Mutating a minibinder against a CVNH domain protein

The target is a CVNH domain-containing protein from Rhodobacterales, and the sequence used here may be a single domain of it.

Target sequence: MQRIAMVLFAALAGSAHADGFGFETPSGNIYCNGHLQGGAVVSCSIVVRNGPVARPKPASCAGTWGHSFTVSETGPARMECLGKPPRRVGYTDKAPYGVTGEFGRITCQSERTGFQCRNASGHGFFLSRRKQTLF

Starting binder, 90 residues: MSILEKFEKKLDDDEVYSVTLSNGKEILFAPEVDKEKGEVEVYYSPQKLSDEEVKELAEKVKEYLKEKFGVNLKVKKIDNDKAKIVYELA

Structure prediction before any mutation:
């Protein structure tokens, strides 16, 4: 099992200021950002996806649904309503396939088959083009 | 090995491609091979393109797949509500 020491490097080198980070899978189809201060949060978006949405679109969402997923250190993961469809961001920090990153009590894994984050409660999300789930 | 099987082997699960429409919009897409139907389904983003935009996209994606992968396709169906274009071998 390979670990990415992303907490220290991202906090020191890649964050847009001391409390944030962003990275993407090698193709850039999945990108993530978040923060560590005040309890870690990781939010990831998938740009090109297919298959059913992981949860029904709520009536309160006038925008784009099915693409954005957020998890905190504990509690269930959730989906986000986006005002516009997500676009590739182009983060310089990558999550290479086969590596694991830790963000506080959240562990994320990057694989050719998909990207997953899981928190201390065992909740999280799995993202691939063909399948997006909350667990 | 069939034409679609050879094409499918060139594809990576995480890989996406792009074209730029004449109005400057960048559209990301990914093909999926349906060997049983003999079809190539292309999913794209952003969603909710106009009818004119998706028609242009369908042609640009066809040209892109021919140039990059050597596969000759023709548009079979456009399902803009699902952000999907279905192709078959030309």
């Amino acid at each position: 099992m390979q670990r990415i020491a992303m907490v220290l490097f991202a906090a020191l080198a890649g964050s847009a200021h001391a409390d944030g980070f962003g990275f993407e899978t090698p193709s850039g189809n999945i990108y993530c950002n978040g923060h560590l201060q005040g309890g870690a949060v990781v939010s990831c978006s998938i740009v090109v996806r297919n298959g059913p949405v992981a949860r029904p679109k709520p009536a309160s969402c006038a925008g784009t649904w099915g693409h954005s997923f957020t998890v905190s250190e504990t509690g269930p993961a959730r989906m986000e309503c986006l005002g516009k469809p997500p676009r590739r961001v182009g983060y310089t920090d990558k999550a290479p396939y086969g590596v694991t990153g830790e963000f506080g009590r959240i562990t994320c894994q990057s694989e050719r088959t998909g990207f997953q984050c899981r928190n201390a409660s065992g909740h999280g999300f799995f993202l691939s083009r063909r399948k997006q789930t909350l667990f | 090995m069939s034409i679609l099987e050879k094409f499918e082997k060139k594809l990576d699960d995480d890989e996406v491609y792009s074209v730029t429409l004449s109005n400057g919009k960048e559209i990301l897409f990914a093909p999926e091979v349906d060997k049983e139907k003999g079809e190539v389904e292309v999913y794209y983003s952003p969603q909710k393109l106009s009818d004119e935009e998706v028609k242009e996209l369908a042609e640009k994606v066809k040209e892109y797949l021919k140039e990059k992968f050597g596969v000759n396709l023709k548009v079979k169906k456009i399902d803009n509500d699902k952000a999907k274009i279905v192709y078959e071998l030309a």

The site lies in the target's loops and comprises Ser27, Asn29, Val47, Val48, Arg49, Asn50, Thr64, His67, Pro85, Pro86, Arg87, Arg88, Tyr97, Arg112, Arg129 and Arg130. All structures and effects on binding are computed, reflecting a prediction model's assessment of the interface rather than any measurement. Each design mutates the best binder so far, called the reference, and is compared with it.

The first design combines E15P and Q47E in loops, G38N in strand 3 and A83V in another loop. The starting binder cannot be placed reliably on the target, so the old residues have no contacts to describe. The set is predicted to be highly beneficial and becomes the reference. Pro15 rests against the target's Arg129 and Glu47 forms a salt bridge with its Arg87, while Asn38 and Val83 make no lasting contact. The interface pair are plausible contributors, but this comparison cannot divide the credit.

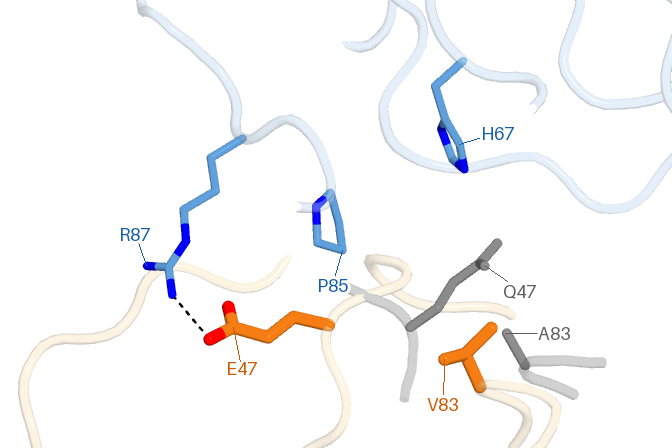
Q47E and A83V with the target's His67, Pro85 and Arg87; in close-ups, old side chains are gray, new ones orange and target residues blue. In every panel, a dashed line is a polar contact in that particular model; a bond that most other predictions lack is treated as absent in the text.

L28K changes a strand 2 leucine that lies against the target's Val47 and Arg88. It is predicted to impair binding severely, and the binder no longer has a dependable placement. Leucine can cover both a valine and the hydrocarbon stem of an arginine, whereas lysine probably brings an unwelcome positive charge to that spot.

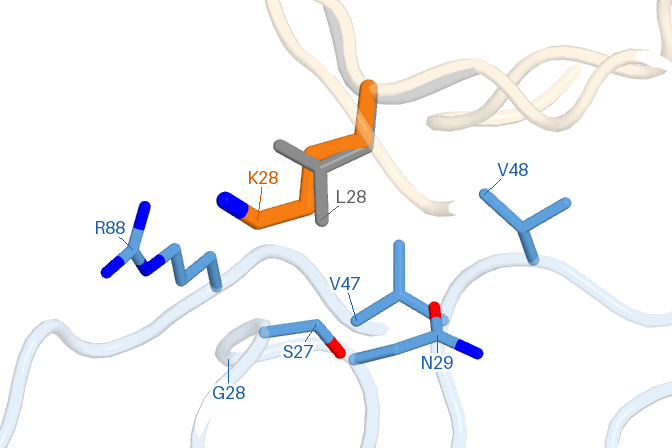
L28K overlaid on the reference pose, near the target's Val47 and Arg88.

E47R reverses the charge of the glutamate paired with the target's Arg87. The modelled interaction gets much weaker. Arg47 pairs with the target's Glu111 instead, and the binder shifts. Its Asp14 gains contact with the target's Ser27, but Leu28 leaves the target's Arg88 and Glu32 loses its salt bridge to the target's Arg129. The new ion pair apparently cannot repay the disruption.

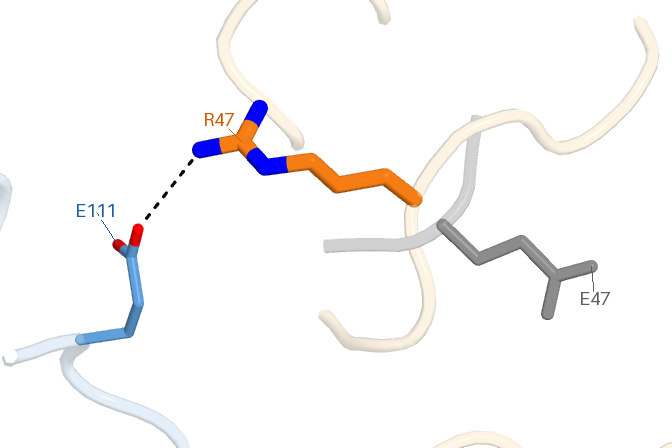
E47R and the target's Glu111, with the old binder overlaid on the new pose.

E47S puts a small, neutral side chain in place of the same bridging glutamate. This is expected to hurt greatly, and no reliable pose emerges. With both serine and arginine faring poorly, the likely requirement is a negative charge that reaches the target's Arg87. Glu47 stays.

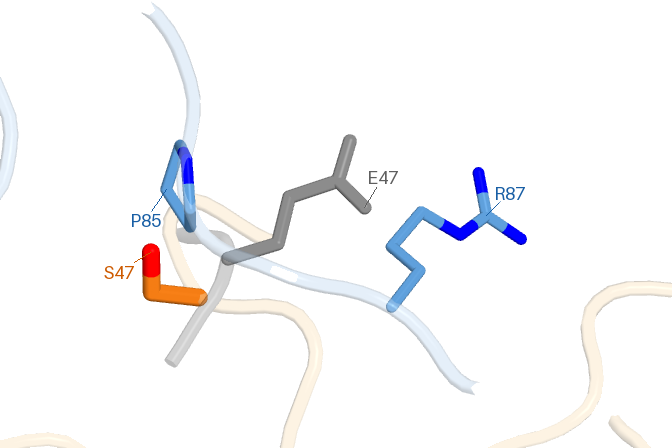
E47S beside the target's Pro85 and Arg87.

K55E reverses a charge in helix 2, where the lysine has no regular contact with the target. It is predicted to improve binding, and this design becomes the reference. Glu55 also stays clear of the target, so contacts do not explain the gain. A more negative binder may simply suit an arginine-rich site.

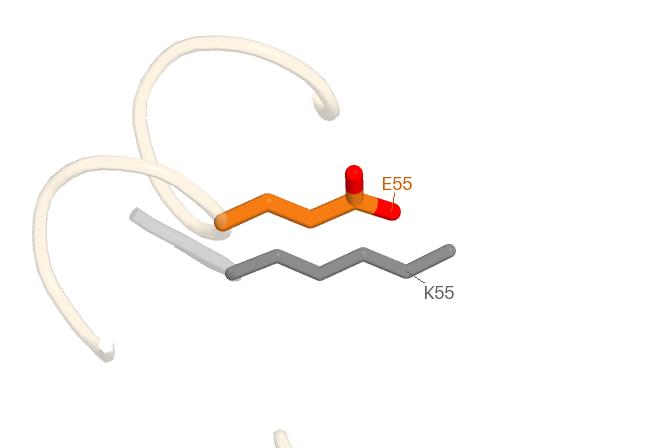
K55E, with no target residue close enough to draw.

L28W enlarges the leucine that covers the target's Val47 and Arg88. The mutation is predicted to be deleterious. Trp28 keeps both partners and adds the target's Arg87, but other contacts rearrange. The binder's Asp13 trades packing against the target's Arg112 for its Tyr97, and Pro46 leaves the target's Val47. The binder's Asp14 swaps its hydrogen bond to the target's Ser27 for a backbone one and gains another to Asn29. The ring seems to retain the hydrophobic character that lysine lacks while being too bulky to sit as leucine does.

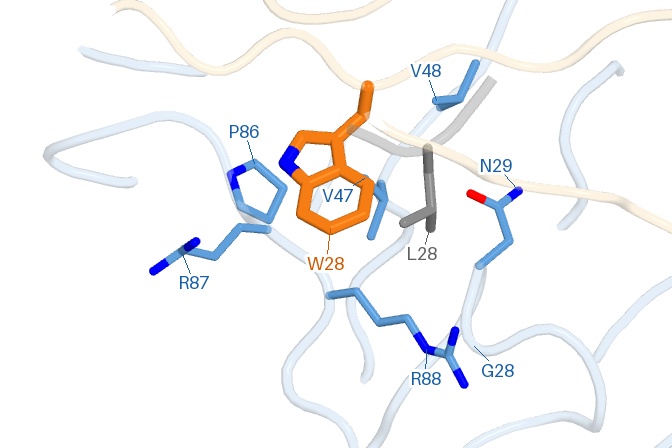
L28W among the target's Val47, Arg87 and Arg88.

P15E, K25Y, E26L and S45I come together. In the reference, Pro15 leans on the target's Arg129, Lys25 sits near the like charge of its Arg87, Glu26 grazes its Arg88, and Ser45 brushes its Val47 and Val48. The combination is expected to hurt badly. Ile45 gains firmer contact with the target's Val47, but Tyr25 and Leu26 hold no partner, and Glu15 only skims the target's Tyr97 and Arg129. The binder's Asp13 and Asp14 lose their salt bridges to the target's Arg112 and Arg129. Removing proline may loosen that loop, though no single mutation can be blamed.

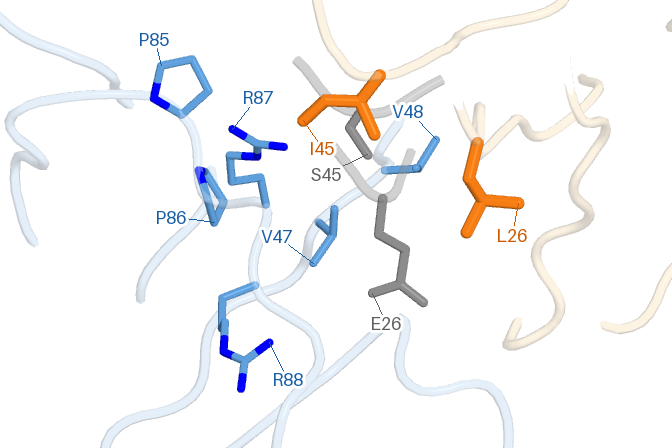
S45I and E26L near the target's Val47, Val48, Arg87 and Arg88.

D14P replaces a loop aspartate that hydrogen bonds to the target's Ser27 and forms a salt bridge with its Arg129. A large loss of binding is predicted. Pro14 settles against the target's Tyr97 and the binder's Glu32 gains packing with the target's Arg129, but Asp13 loses its salt bridge to the target's Arg112. Proline cannot supply the carboxylate's interactions, and it may also misalign its neighbor.

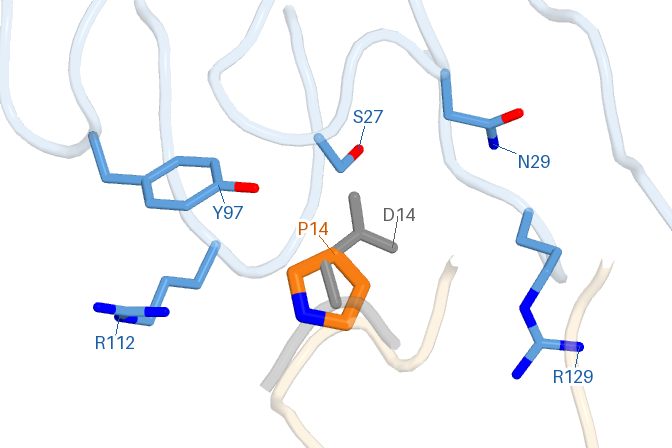
D14P with the target's Ser27, Tyr97, Arg112 and Arg129.

K25E, E26K, F29M and A30T all fall in strand 2. Lys25 is near the target's Arg87, Glu26 and Phe29 lightly touch its Arg88 and Val48 respectively, and Ala30 sits against its Arg129. The modelled interaction becomes far weaker, leaving no trustworthy pose. Any relief of repulsion at position 25 may be offset by a new lysine near the target's Arg88, or by crowding from threonine, but these effects cannot be separated.

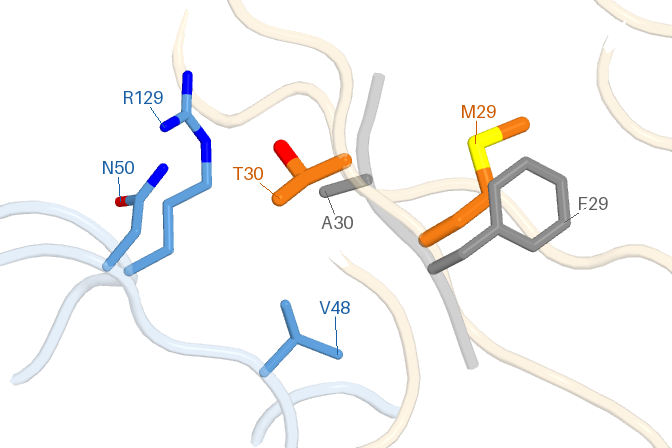
A30T and F29M near the target's Val48, Asn50 and Arg129.

P15D offers an acid in place of the proline resting on the target's Arg129. It is predicted to be strongly deleterious, and the binder cannot be positioned with confidence. An aspartate beside an arginine looks attractive, yet both designs with glutamate here also fare poorly. Proline probably matters for its ring, which provides a contact surface and restricts the loop's backbone.

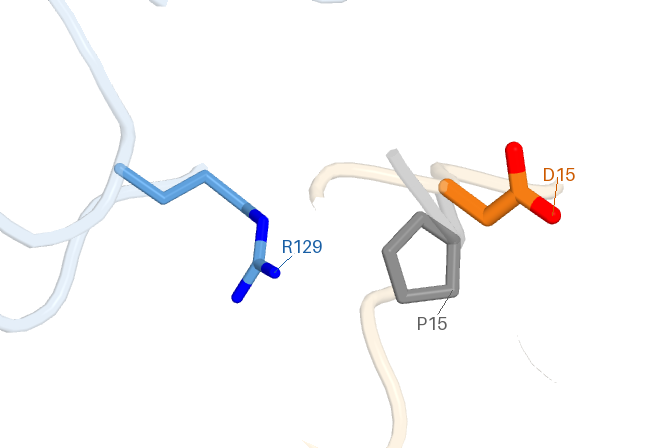
P15D overlaid on the reference pose, beside the target's Arg129.

Another design joins E26R, A30G and E32Q in strand 2 with Y43R in strand 3. Glu26 grazes the target's Arg88, Ala30 meets its Arg129, and Tyr43 lies against its Asn50. Glu32 hydrogen bonds to that asparagine and forms salt bridges with the target's Arg129 and Arg130. Together the mutations are predicted to impair binding greatly. The binder adopts a different pose, with Arg26 at the target's Ala11, Gly30 and Gln32 at its Gln37, and Arg43 contacting its Leu36 and Gln37 and pairing with its Glu73. Losing acids while adding arginines plausibly makes the original basic site inhospitable.

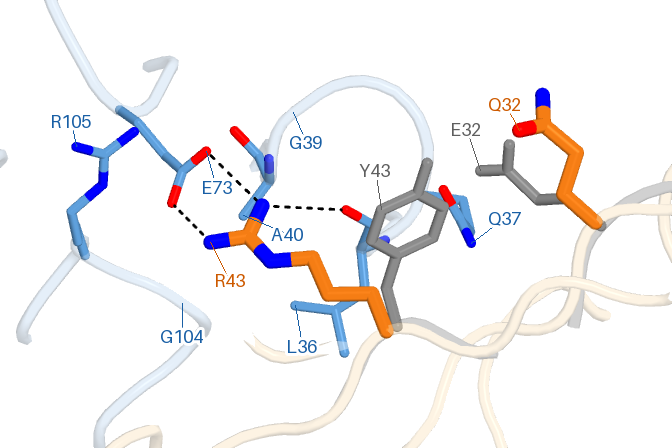
Y43R and E32Q near the target's Leu36, Gln37 and Glu73, with the old binder overlaid on the new pose.

Y43Q alone changes the tyrosine lying against the target's Asn50. The modelled interaction gets weaker. Gln43 contacts the target's Val48 and hydrogen bonds to the backbone of its Arg49. A broad, rigid ring against Asn50 seems to be worth more than these contacts from a flexible side chain.

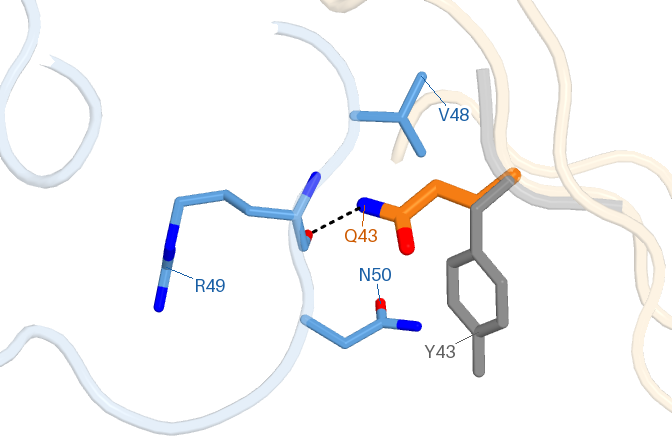
Y43Q with the target's Val48, Arg49 and Asn50.

S45W puts a large ring where a loop serine just reaches the target's Val47 and Val48. This is expected to hurt considerably, and the prediction settles on no convincing pose. Light contact need not mean spare room, and tryptophan may simply not fit.

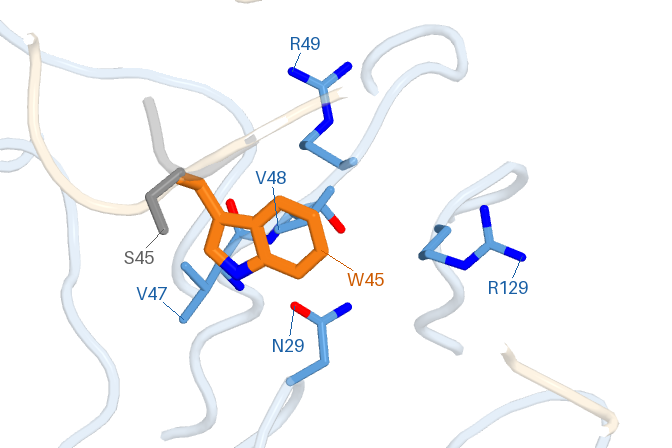
S45W overlaid on the reference pose, near the target's Val47, Val48 and Arg49.

S45Y tries a different aromatic in place of that serine beside the target's valines. It too is predicted to be highly deleterious, again without a reliable placement. Both rings point toward a size limit. The earlier isoleucine result is compatible with this, although other mutations accompanied it.

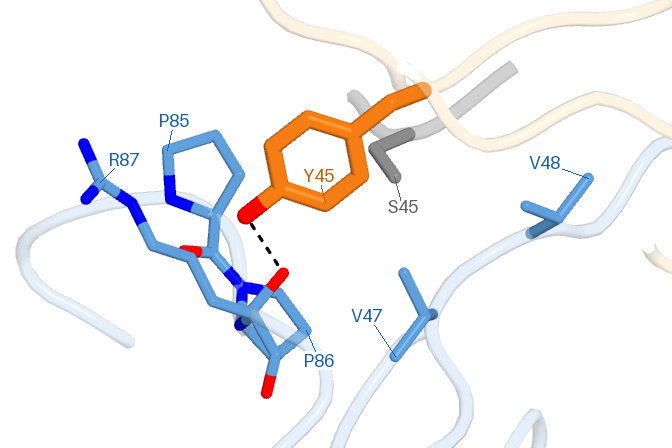
S45Y near the target's Val47, Val48 and Pro86.

I3P alters an isoleucine in helix 1 that has no persistent target contact. The mutation is predicted to be beneficial and is carried into a new reference. Pro3 makes no such contact either, so the interface offers no explanation. Proline is often tolerated at the start of a helix, and any effect may act through the binder's own structure.

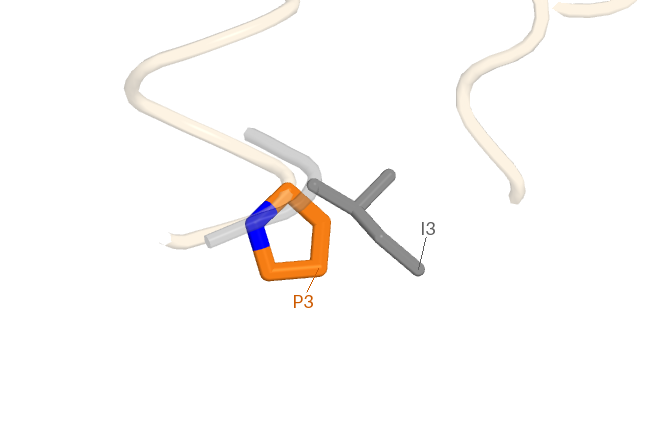
I3P, with no target residue within drawing range.

V16Y enlarges a loop valine that sits against the target's Asn29. Binding is predicted to suffer heavily, and no well-defined pose remains. Tyrosine may crowd this spot and displace the binder's neighboring Asp14 and Pro15.

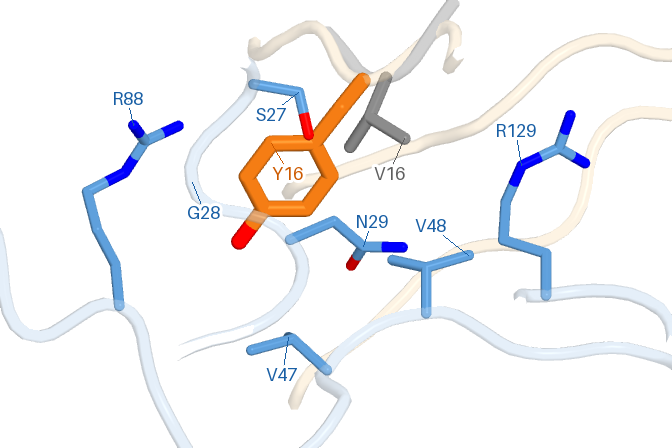
V16Y near the target's Ser27, Asn29 and Arg129.

P46S is combined with Y64F and E67K in helix 2 and V75I in strand 4. Pro46 nestles against the target's Val47, His67 and Pro86, while the other three have no stable target contact. The modelled interaction is much weaker. Ser46 only skims the target's Val47, His67 and Pro85, and the others remain out of contact. Lost proline packing is the most visible explanation, but the distant mutations, including a charge reversal, could contribute.

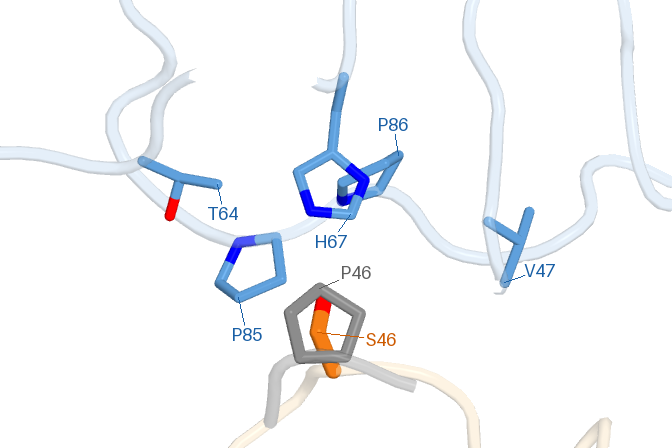
P46S with the target's Val47, His67, Pro85 and Pro86.

The best design overall is the reference reached with I3P, which also carries E15P, G38N, Q47E, K55E and A83V. It has a confidently modelled interface and is predicted to bind far better than the starting binder.

Final sequence: MSPLEKFEKKLDDDPVYSVTLSNGKEILFAPEVDKEKNEVEVYYSPEKLSDEEVEELAEKVKEYLKEKFGVNLKVKKIDNDKVKIVYELA

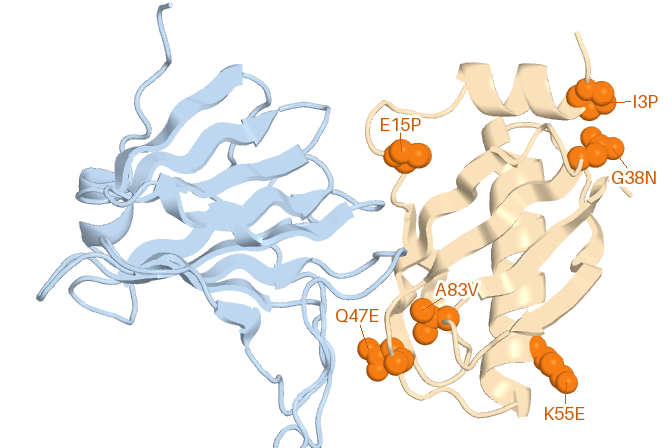
The whole final complex, with the target pale blue, the binder pale orange and side chains that differ from the start as orange spheres.

For this target, the predictions favor a binder that meets the loop arginines with well-placed acids. The clearest cases are Glu47, paired with the target's Arg87, and Asp14, which engages its Arg129 and Ser27. In the final model, Asp13 also pairs with the target's Arg112, Glu26 with its Arg88, and Glu32 with its Arg130 while hydrogen bonding to its Asn50, although none of these three is tested alone.

Among those charges, the predictions favor closely fitting nonpolar side chains: Pro15 against the target's Arg129, Val16 against its Asn29, Leu28 over its Val47 and Arg88, and the ring of Tyr43 against its Asn50. Pro46 appears to suit the target's Val47, His67 and Pro86, on less direct evidence, and position 45 does best with its small serine. The predictions argue against positive charge at binder positions 28 and 47, removing the acids at 14 and 47, exchanging Pro15 for an acid, and placing bulky aromatics at 16, 28 or 45.